# Nanobody mutations against the J domain of a curved DNA-binding protein

The target is the J domain of curved DNA-binding protein from Coxiella burnetii.

Target sequence: DYYKILGVSRDATADEIKKSYRKLARKYHPDVSSEPNAEEKFKQVKEAYEVLKDVEKRKAYDAIG

Starting nanobody, numbered sequentially along the chain: QVQLVESGGGLVQPGGSLRLSCAASGFTDRINLIAWFRQAPGKEREGVSWLVIGKGTPTYVDSVKDRFTISRHNANNTVYLQMNMLKPEDTAIYYCAAFGLTYRGGLLHFLDYWGQGTQVTVSS

Co-folded model of the target and the binder:
């Protein structure tokens, strides 16, 4: 679930999604993160953002349910 | 590979009807949603209608509700958009799109495929 990956509600605004993405991308950035599986988590956060930032992809994602 | 080919566009008078077809080839069970989008001159592309494969009820943008009907014919992998009571503001290039959601290597992937579009012009 992309919303869970970004730690936002399904009602989240574009600004909330963008803010959460920036925080998580910094946290998991492979150059600086000490988190286990940071690279995998970074890829997931990036894909979640790429889908949810696009109004039409977000509508498609939500419709798939 | 999934390929989508739209057809059925053309010139029609206000109040007229057109039926668009989207022929899919290479269709896989990784595809969960078929949708129609449109892009009018000088505007952003917008979603028009959505059909979830299997168990979904079709949905529509408010501006076409009760005028457009999306349907699917399983035998030939074709999705239709019946457009009735057409208005000049419906003039656009209409695109068929297919979307899927799958896991690969434990990671969630969003898939999208787009056709080339078919022109619909509503003018007197």
């Amino acid at each position: 679930d992309y919303y869970k990956i970004l730690g936002v509600s399904r009602d989240a605004t574009a600004d909330e999604i963008k803010k959460s993405y920036r925080k998580l991308a910094r946290k998991y950035h492979p150059d600086v993160s000490s988190e286990p599986n940071a690279e995998e988590k970074f890829k997931q956060v990036k894909e979640a953002y790429e889908v949810l930032k696009d109004v039409e992809k977000r509508k498609a994602y939500d419709a798939i349910g | 590979q999934v390929q989508l080919v739209e057809s059925g566009g053309g010139l029609v008078q206000p109040g007229g009807s057109l039926r668009l077809s989207c022929a899919a080839s290479g269709f896989t069970d990784r595809i969960n949603l078929i949708a129609w989008f449109r892009q009018a001159p000088g505007k952003e592309r917008e979603g028009v209608s959505w059909l979830v494969i299997g168990k979904g009820t079709p949905t529509y943008v408010d501006s076409v509700k009760d005028r457009f009907t999306i349907s699917r014919h399983n035998a030939n992998n074709t999705v239709y958009l019946q457009m009735n009571m057409l208005k000049p503001e419906d003039t656009a290039i209409y695109y068929c799109a297919a979307f899927g959601l799958t896991y690969r290597g434990g990671l969630l992937h969003f898939l999208d495929y787009w056709g080339q579009g078919t022109q619909v012009t509503v003018s007197s």

All structures and binding outcomes here are computed predictions, not laboratory measurements.

## CDR3 and its neighbours against the target's helices

In the binder's CDR3 loop, Leu101 rests against target Tyr61, and Asp112 grazes target Lys57. What does Leu101Gln/Asp112Leu do to binding? It impairs predicted binding, so the starting sequence remains the working design. No reliable bound structure emerges. Making a hydrophobic contact polar or removing a negative charge near lysine could each be responsible.

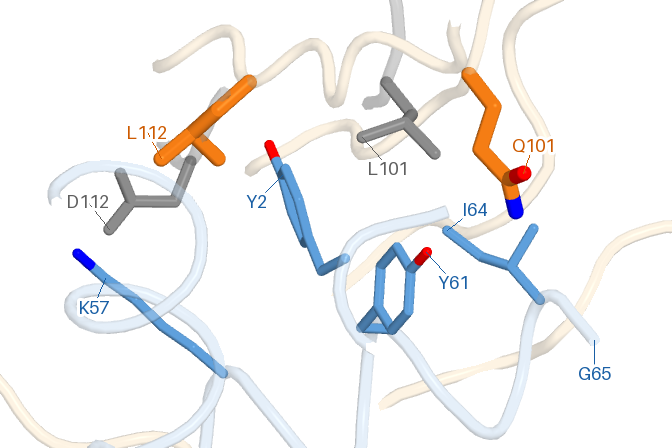
Leu101Gln/Asp112Leu is shown near target Lys57, Tyr61 and Ile64, with old side chains gray, new ones orange and target residues blue. Each close-up shows one of several predicted models, with close polar atoms joined by dashes; the text counts only contacts that most of the models share.

Binder Leu108 lies against target Tyr2. Would Leu108Phe disrupt binding? No, predicted binding looks undisturbed, and the working design keeps leucine. The ring touches target Asp1 as well as Tyr2. Binder Arg45 gains a salt bridge to target Glu56, while binder Phe110 loses its backbone hydrogen bond to target Tyr2, so gains and losses may cancel.

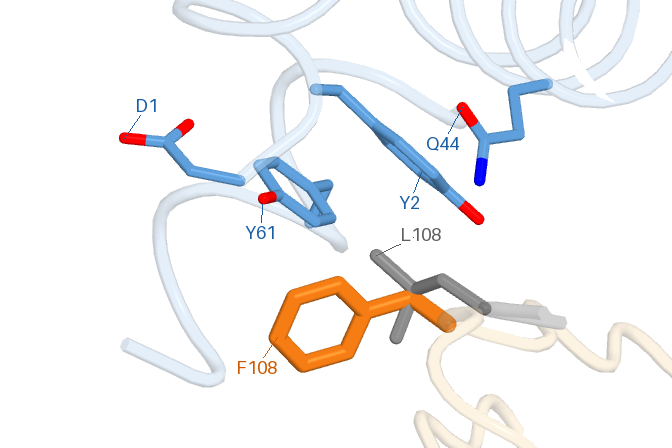
Leu108Phe is shown with target Asp1, Tyr2, Gln44 and Tyr61.

What happens if that same leucine takes a charge, with Leu108Arg? Predicted binding is roughly unchanged, and leucine again stays. Arginine contacts target Asp1 and Tyr61, hydrogen-bonds to Tyr61 and makes a backbone hydrogen bond to target Tyr2. Losses elsewhere, including binder Phe110's backbone bond to target Glu47, may offset these additions.

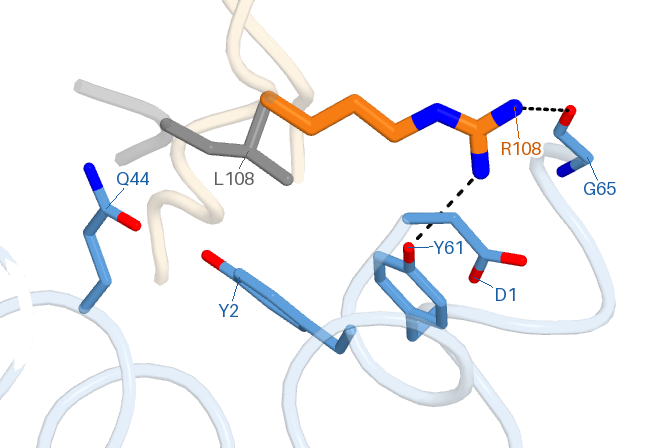
Leu108Arg is shown with target Asp1, Tyr2 and Tyr61.

Leu101Phe puts a ring where the binder's leucine meets target Tyr61. Is this variant predicted to bind more strongly? No, it appears to bind more weakly and is dropped. Its placement is uncertain, but the site may favor leucine's shape over a larger, flat side chain.

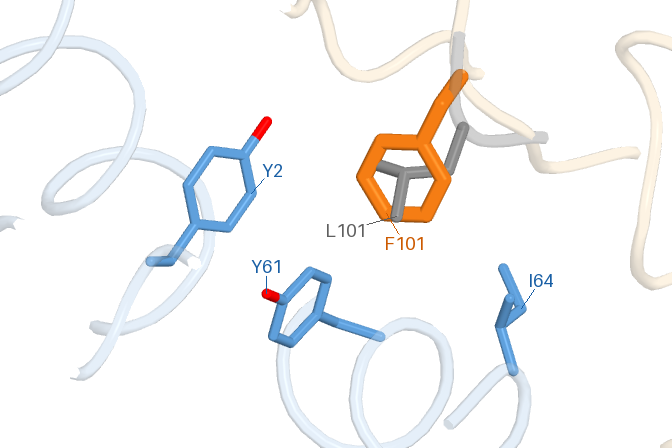
Leu101Phe is shown with target Tyr2, Tyr61 and Ile64.

Binder Leu33, in CDR1, touches target Ala60 and Ile64, while Leu101 meets target Tyr61 and Asp112 skims target Lys57. What does Leu33Phe/Leu101Phe/Asp112Glu do to binding? It weakens predicted binding and is set aside. There is no dependable structure to inspect. Leu101Phe is unfavorable alone and could account for the loss, leaving the other effects unresolved.

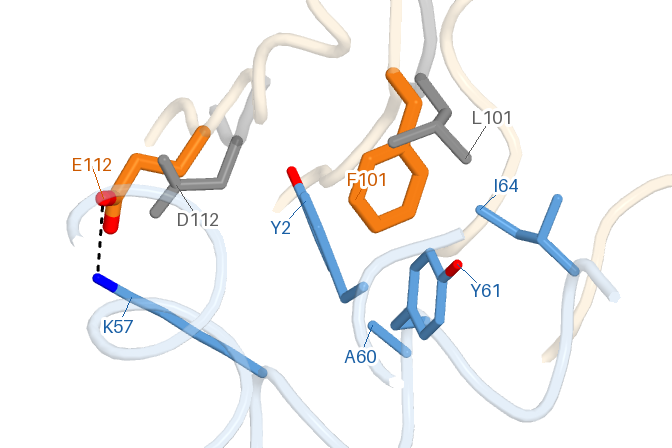
The Leu101Phe/Asp112Glu mutations are shown with target Lys57, Ala60, Tyr61 and Ile64.

Binder Phe110 nestles among target Tyr2, Val51, Lys57, Ala60 and Tyr61, with backbone hydrogen bonds to target Tyr2 and Glu47. Would Phe110Ile disrupt binding? Yes, predicted binding suffers, so phenylalanine stays. The variant cannot be placed with confidence. A smaller, branched side chain probably fills this largely hydrophobic pocket less well than the ring.

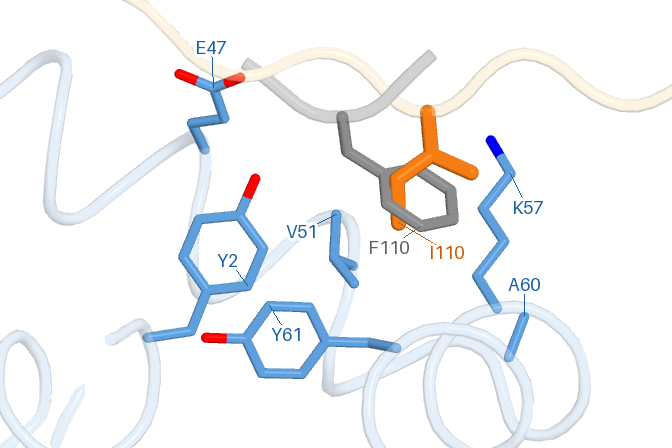
Phe110Ile is shown with target Tyr2, Val51, Lys57, Ala60 and Tyr61.

Binder Leu107, in CDR3, leans on Glu40 and Gln44 of a target helix. What happens with Leu107Ile? Predicted binding improves, and this becomes the working design. Isoleucine keeps the contact with target Gln44 and trades Glu40 for Lys43. Branching closer to the backbone may fit it better against the carbon stems of these polar side chains.

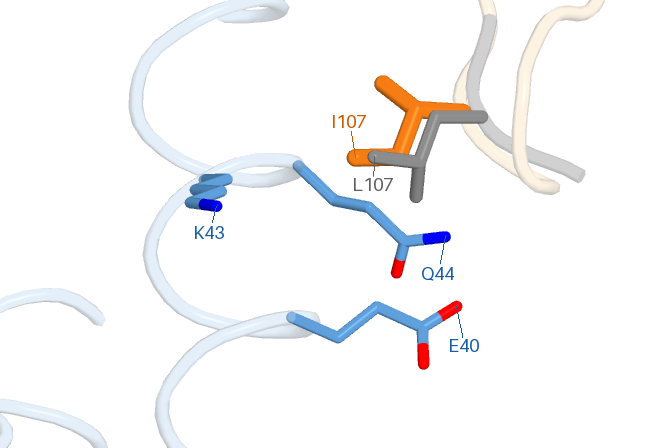
Leu107Ile is shown with target Glu40, Lys43 and Gln44.

## The patches around target Ile64, Tyr2 and Glu47

Binder Asn32, in CDR1, contacts target Ile64, while His109 in CDR3 only brushes target Tyr2 and Glu47. Is Asn32Lys/His109Ile predicted to bind more strongly? Yes, it appears to, and both mutations join the working design. Lys32 still meets target Ile64, Ile109 settles against target Glu47, and binder Leu33 now reaches target Ala63. Closer packing may explain the gain, though neither mutation can be credited alone.

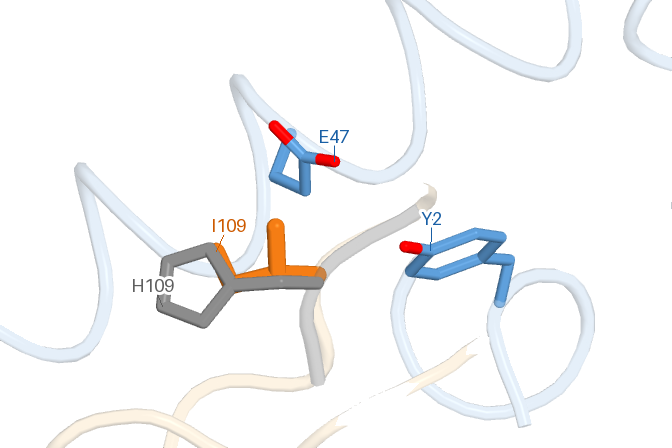
The His109Ile mutation is shown with target Tyr2 and Glu47.

Binder Lys32 touches target Ile64, Phe99 in CDR3 covers target Ala60, and Leu108 meets target Tyr2 through packing and a backbone hydrogen bond. What does Lys32Gln/Phe99Leu/Leu108Met do to binding? It greatly impairs predicted binding and is discarded. No trustworthy complex results. Losing the broad ring over the small alanine is one possible cause among the three changes.

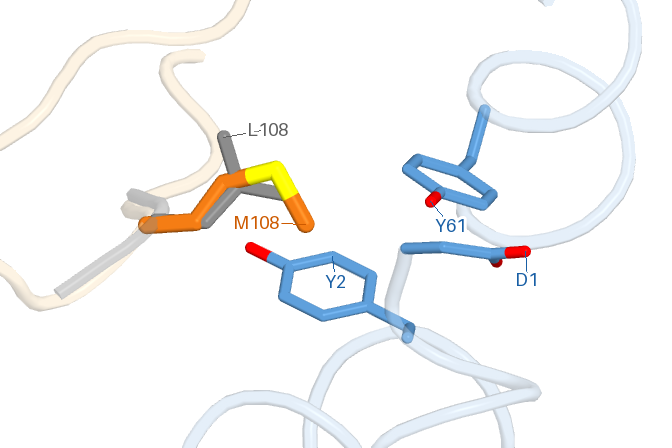
The Leu108Met mutation is shown with target Asp1, Tyr2 and Tyr61.

Binder Leu33 now sits against target Ala60, Ala63 and Ile64. Would Leu33Phe alone disrupt binding? Yes, predicted binding falls sharply, so leucine stays. Phenylalanine touches the same residues, so the contacts do not explain the loss. The ring may be too bulky for such a close approach to the helix.

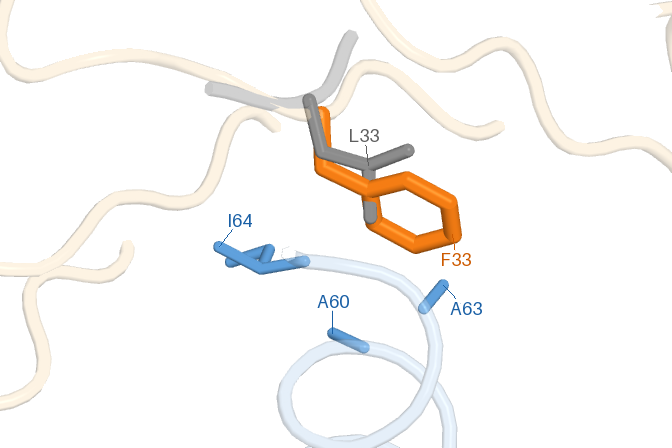
Leu33Phe is shown with target Ala60, Ala63 and Ile64.

Binder Leu108 still packs against target Tyr2 and shares a backbone hydrogen bond with it. What happens with Leu108Ile? Predicted binding gets weaker, and the mutation is dropped. Both interactions persist, and binder Ile107 even gains contact with target Glu47, so the contacts offer no clear cause. A swap that helps at one position need not help at the next.

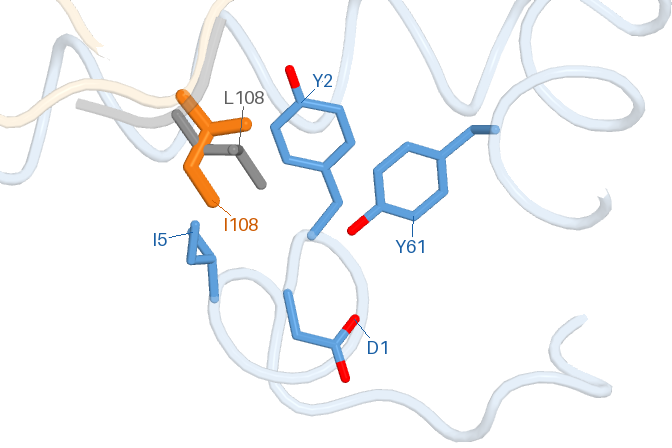
Leu108Ile is shown with target Asp1, Tyr2, Ile5 and Tyr61.

Binder Lys32, Leu108 and Ile109 contact target Ile64, Tyr2 and Glu47, respectively. Is Lys32Val/Leu108Met/Ile109Arg predicted to bind more strongly? No, it appears weaker and is not kept. Val32 and Met108 retain the old contacts, and methionine adds target Tyr61. Arg109, however, hardly reaches target Glu47 and forms no salt bridge despite their opposite charges. Lost packing there may contribute.

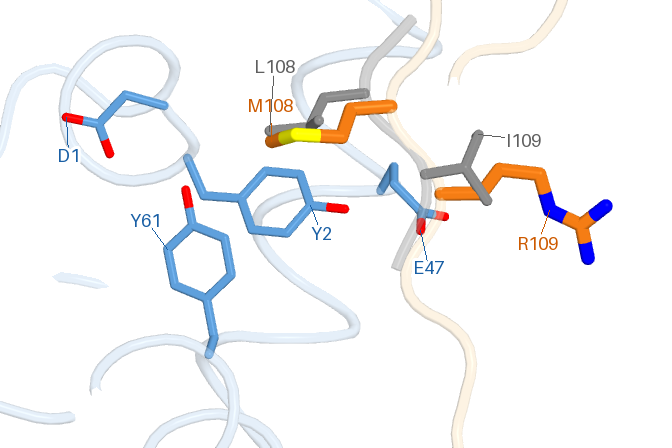
The Leu108Met/Ile109Arg mutations are shown with target Tyr2, Glu47 and Tyr61.

Binder Ile107 lies across target Lys43 and Gln44. What does Ile107Pro do to binding? It severely impairs predicted binding, so isoleucine stays. Proline retains only target Gln44, and binder Ile109 loses its packing against target Glu47. Proline restricts the backbone and may bend this stretch of CDR3 away from the helix.

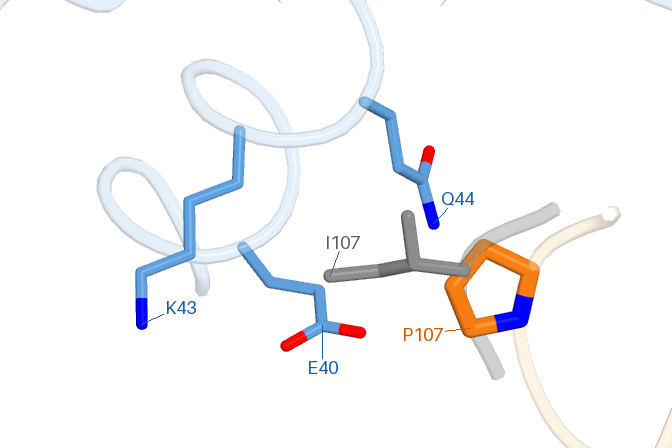
Ile107Pro is shown with target Glu40, Lys43 and Gln44.

## CDR2 and the CDR3 contact surface

Binder Val52, in CDR2, touches target Ala63, Ile109 rests on target Glu47, and Asp112 scarcely reaches target Lys57. Would Val52Asn/Ile109Tyr/Asp112Glu disrupt binding? No, it enhances predicted binding, and all three enter the working design. Asn52 hydrogen-bonds to the backbone of target Ala63 and Ile64, Tyr109 keeps the packing at target Glu47, and Glu112 forms a salt bridge with target Lys57.

An amide suits the exposed backbone at a helix end, and glutamate reaches one carbon farther than aspartate. These bonds may outweigh the lost contacts of binder Trp50 with target Lys59 and binder Phe110 with target Ala60, though each mutation's share is unknown.

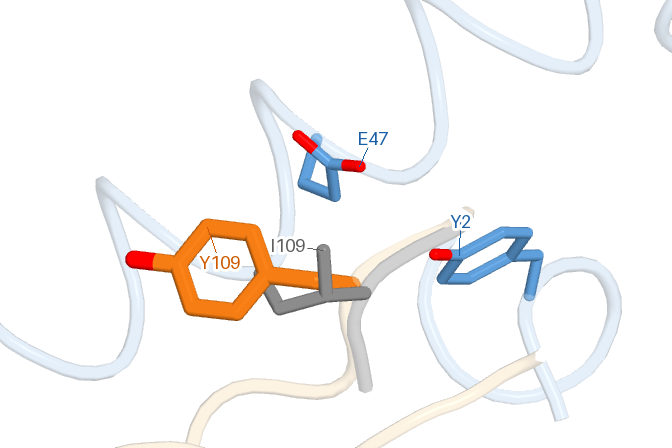
The Ile109Tyr mutation is shown with target Tyr2 and Glu47.

Binder Phe99 covers target Ala60, whereas Pro58 in CDR2 and Arg104 in CDR3 make no lasting target contact. What happens with Pro58Thr/Phe99Glu/Arg104Val? Predicted binding gets much weaker, and the variant is discarded. Its bound arrangement is uncertain. Burying a charge against alanine is a plausible cost, although the other mutations could alter loop shape.

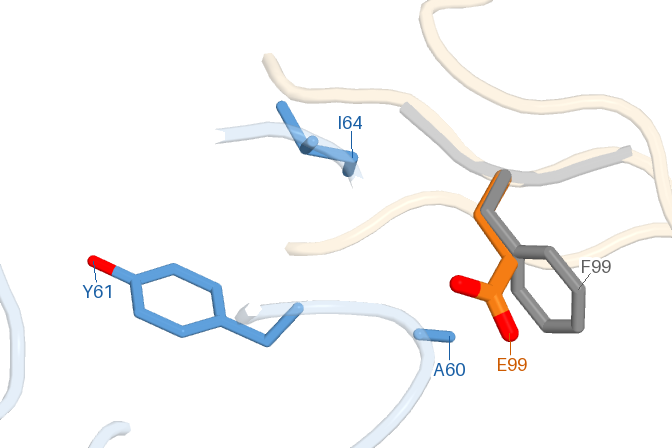
The Phe99Glu mutation is shown near target Ala60, Tyr61 and Ile64, with the variant laid onto the working design's pose.

Binder Asn52 bonds to the backbone of target Ala63 and Ile64, and Leu101 touches target Tyr61 and Ile64. Binder Leu108 lies on target Tyr2, with backbone bonds to it and target Gln44. Is Asn52Leu/Leu101Arg/Leu108Tyr predicted to bind more strongly? No, it appears far weaker and is dropped.

Arg101 keeps its neighbours and adds a hydrogen bond to the backbone of target Gly65. However, Leu52 cannot make asparagine's bonds, Tyr108 shifts its packing to target Gln44, and binder Ile107 and Tyr109 lose their packing against target Lys43 and Glu47. The damage may be spread over several sites.

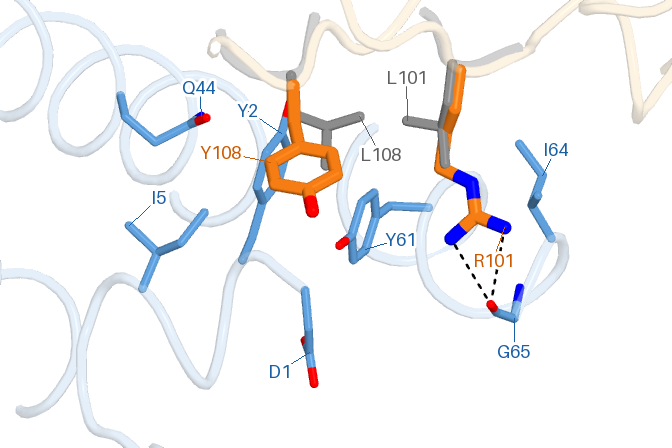
The Leu101Arg/Leu108Tyr mutations are shown with target Tyr2, Gln44, Tyr61, Ile64 and Gly65.

Binder Lys55, in CDR2, brushes target Ile64 and Gly65, while Phe99 sits over target Ala60. What does Lys55Arg/Phe99Gln do to binding? It greatly reduces predicted binding and is not kept. No convincing complex emerges. Every variant replacing Phe99 fares much worse, suggesting that the ring matters, though none changes it alone.

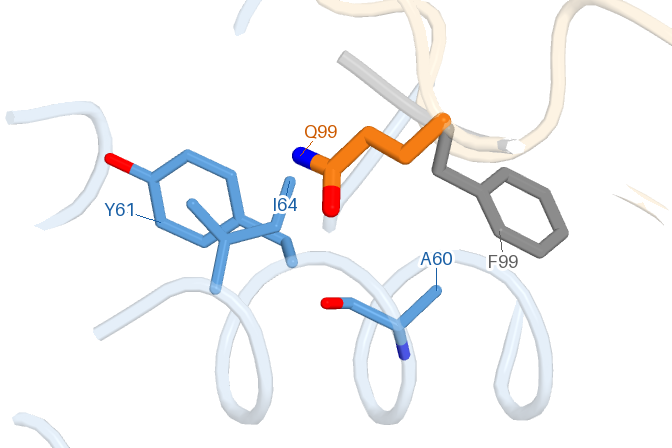
The Phe99Gln mutation is shown near target Ala60, Tyr61 and Ile64, with the variant laid onto the working design's pose.

Binder Leu108 packs against target Tyr2, with backbone bonds to it and target Gln44, and Tyr109 leans on target Glu47. Would Leu108Trp/Tyr109His disrupt binding? Yes, predicted binding is badly disrupted, and neither mutation is kept. His109 retains the packing and adds a hydrogen bond to target Glu47, but Trp108 only grazes target Tyr2 and loses both backbone bonds. Tryptophan may be too large for the loop to seat properly.

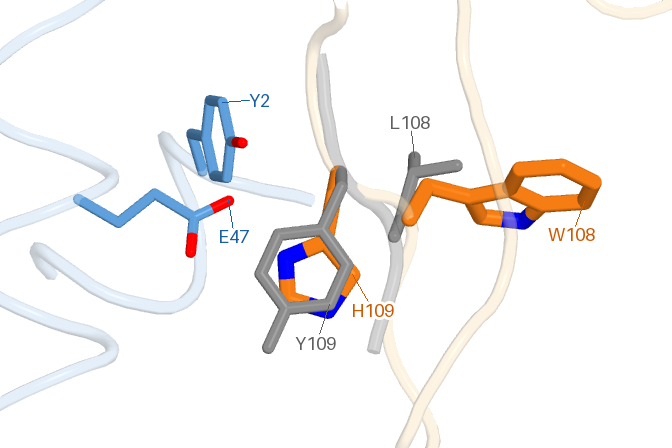
Leu108Trp/Tyr109His is shown near target Tyr2 and Glu47, with the old binder laid onto the new pose.

Binder Ile107 still rests against target Lys43 and Gln44. What happens with Ile107Asp? Predicted binding drops steeply, so isoleucine stays. Aspartate touches and hydrogen-bonds to target Gln44 but brings its negative charge close to target Glu40. Repulsion may shift the binder, which would fit the loss of its Leu33 and Asn52 interactions with target Ile64 and its Leu108 backbone bond to target Gln44.

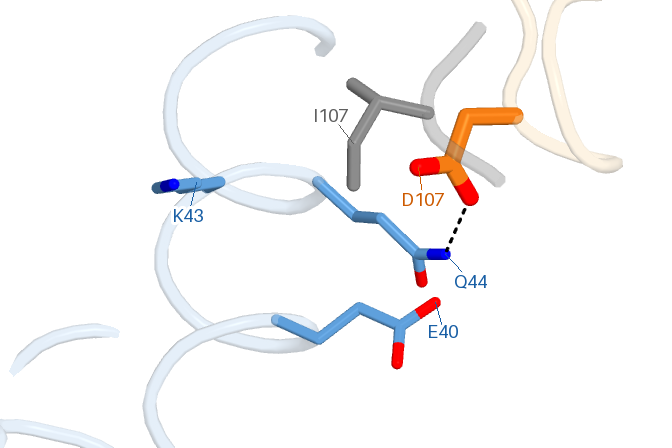
Ile107Asp is shown with target Glu40, Lys43 and Gln44.

## The whole interface

The best design carries Asn32Lys/Val52Asn/Leu107Ile/His109Tyr/Asp112Glu. It is predicted to bind far better than the starting nanobody, with moderate confidence in the modelled interface.

Final sequence: QVQLVESGGGLVQPGGSLRLSCAASGFTDRIKLIAWFRQAPGKEREGVSWLNIGKGTPTYVDSVKDRFTISRHNANNTVYLQMNMLKPEDTAIYYCAAFGLTYRGGILYFLEYWGQGTQVTVSS

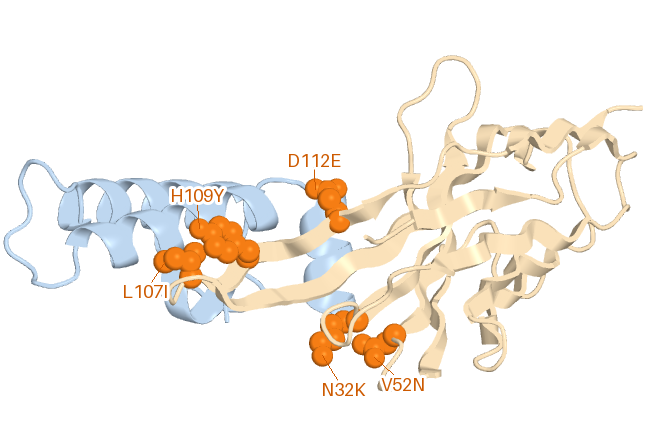
The final complex shows the target in pale blue and the binder in pale orange, with side chains that differ from the start as orange spheres.

The predictions favor a closely fitted hydrophobic core. Binder Phe110 sits among target Tyr2, Val51, Lys57 and Tyr61, while binder Leu33, Leu101 and Phe99 cover the helix from target Ala60 to Ile64. On the binder's CDR3, isoleucine is favored at 107. Leucine suits 108, although phenylalanine and arginine are comparable there in the starting design.

Around this core, the predictions favor a hydrogen-bonding amide at binder position 52, glutamate at 112 to reach target Lys57, a side chain at 109 that packs against target Glu47, and lysine at 32. Support for these comes only from combined mutations.

They argue against phenylalanine at binder positions 33 or 101, isoleucine at 108 or 110, and proline or aspartate at 107. Less certainly, they also disfavor tryptophan at 108 and removing the ring at 99.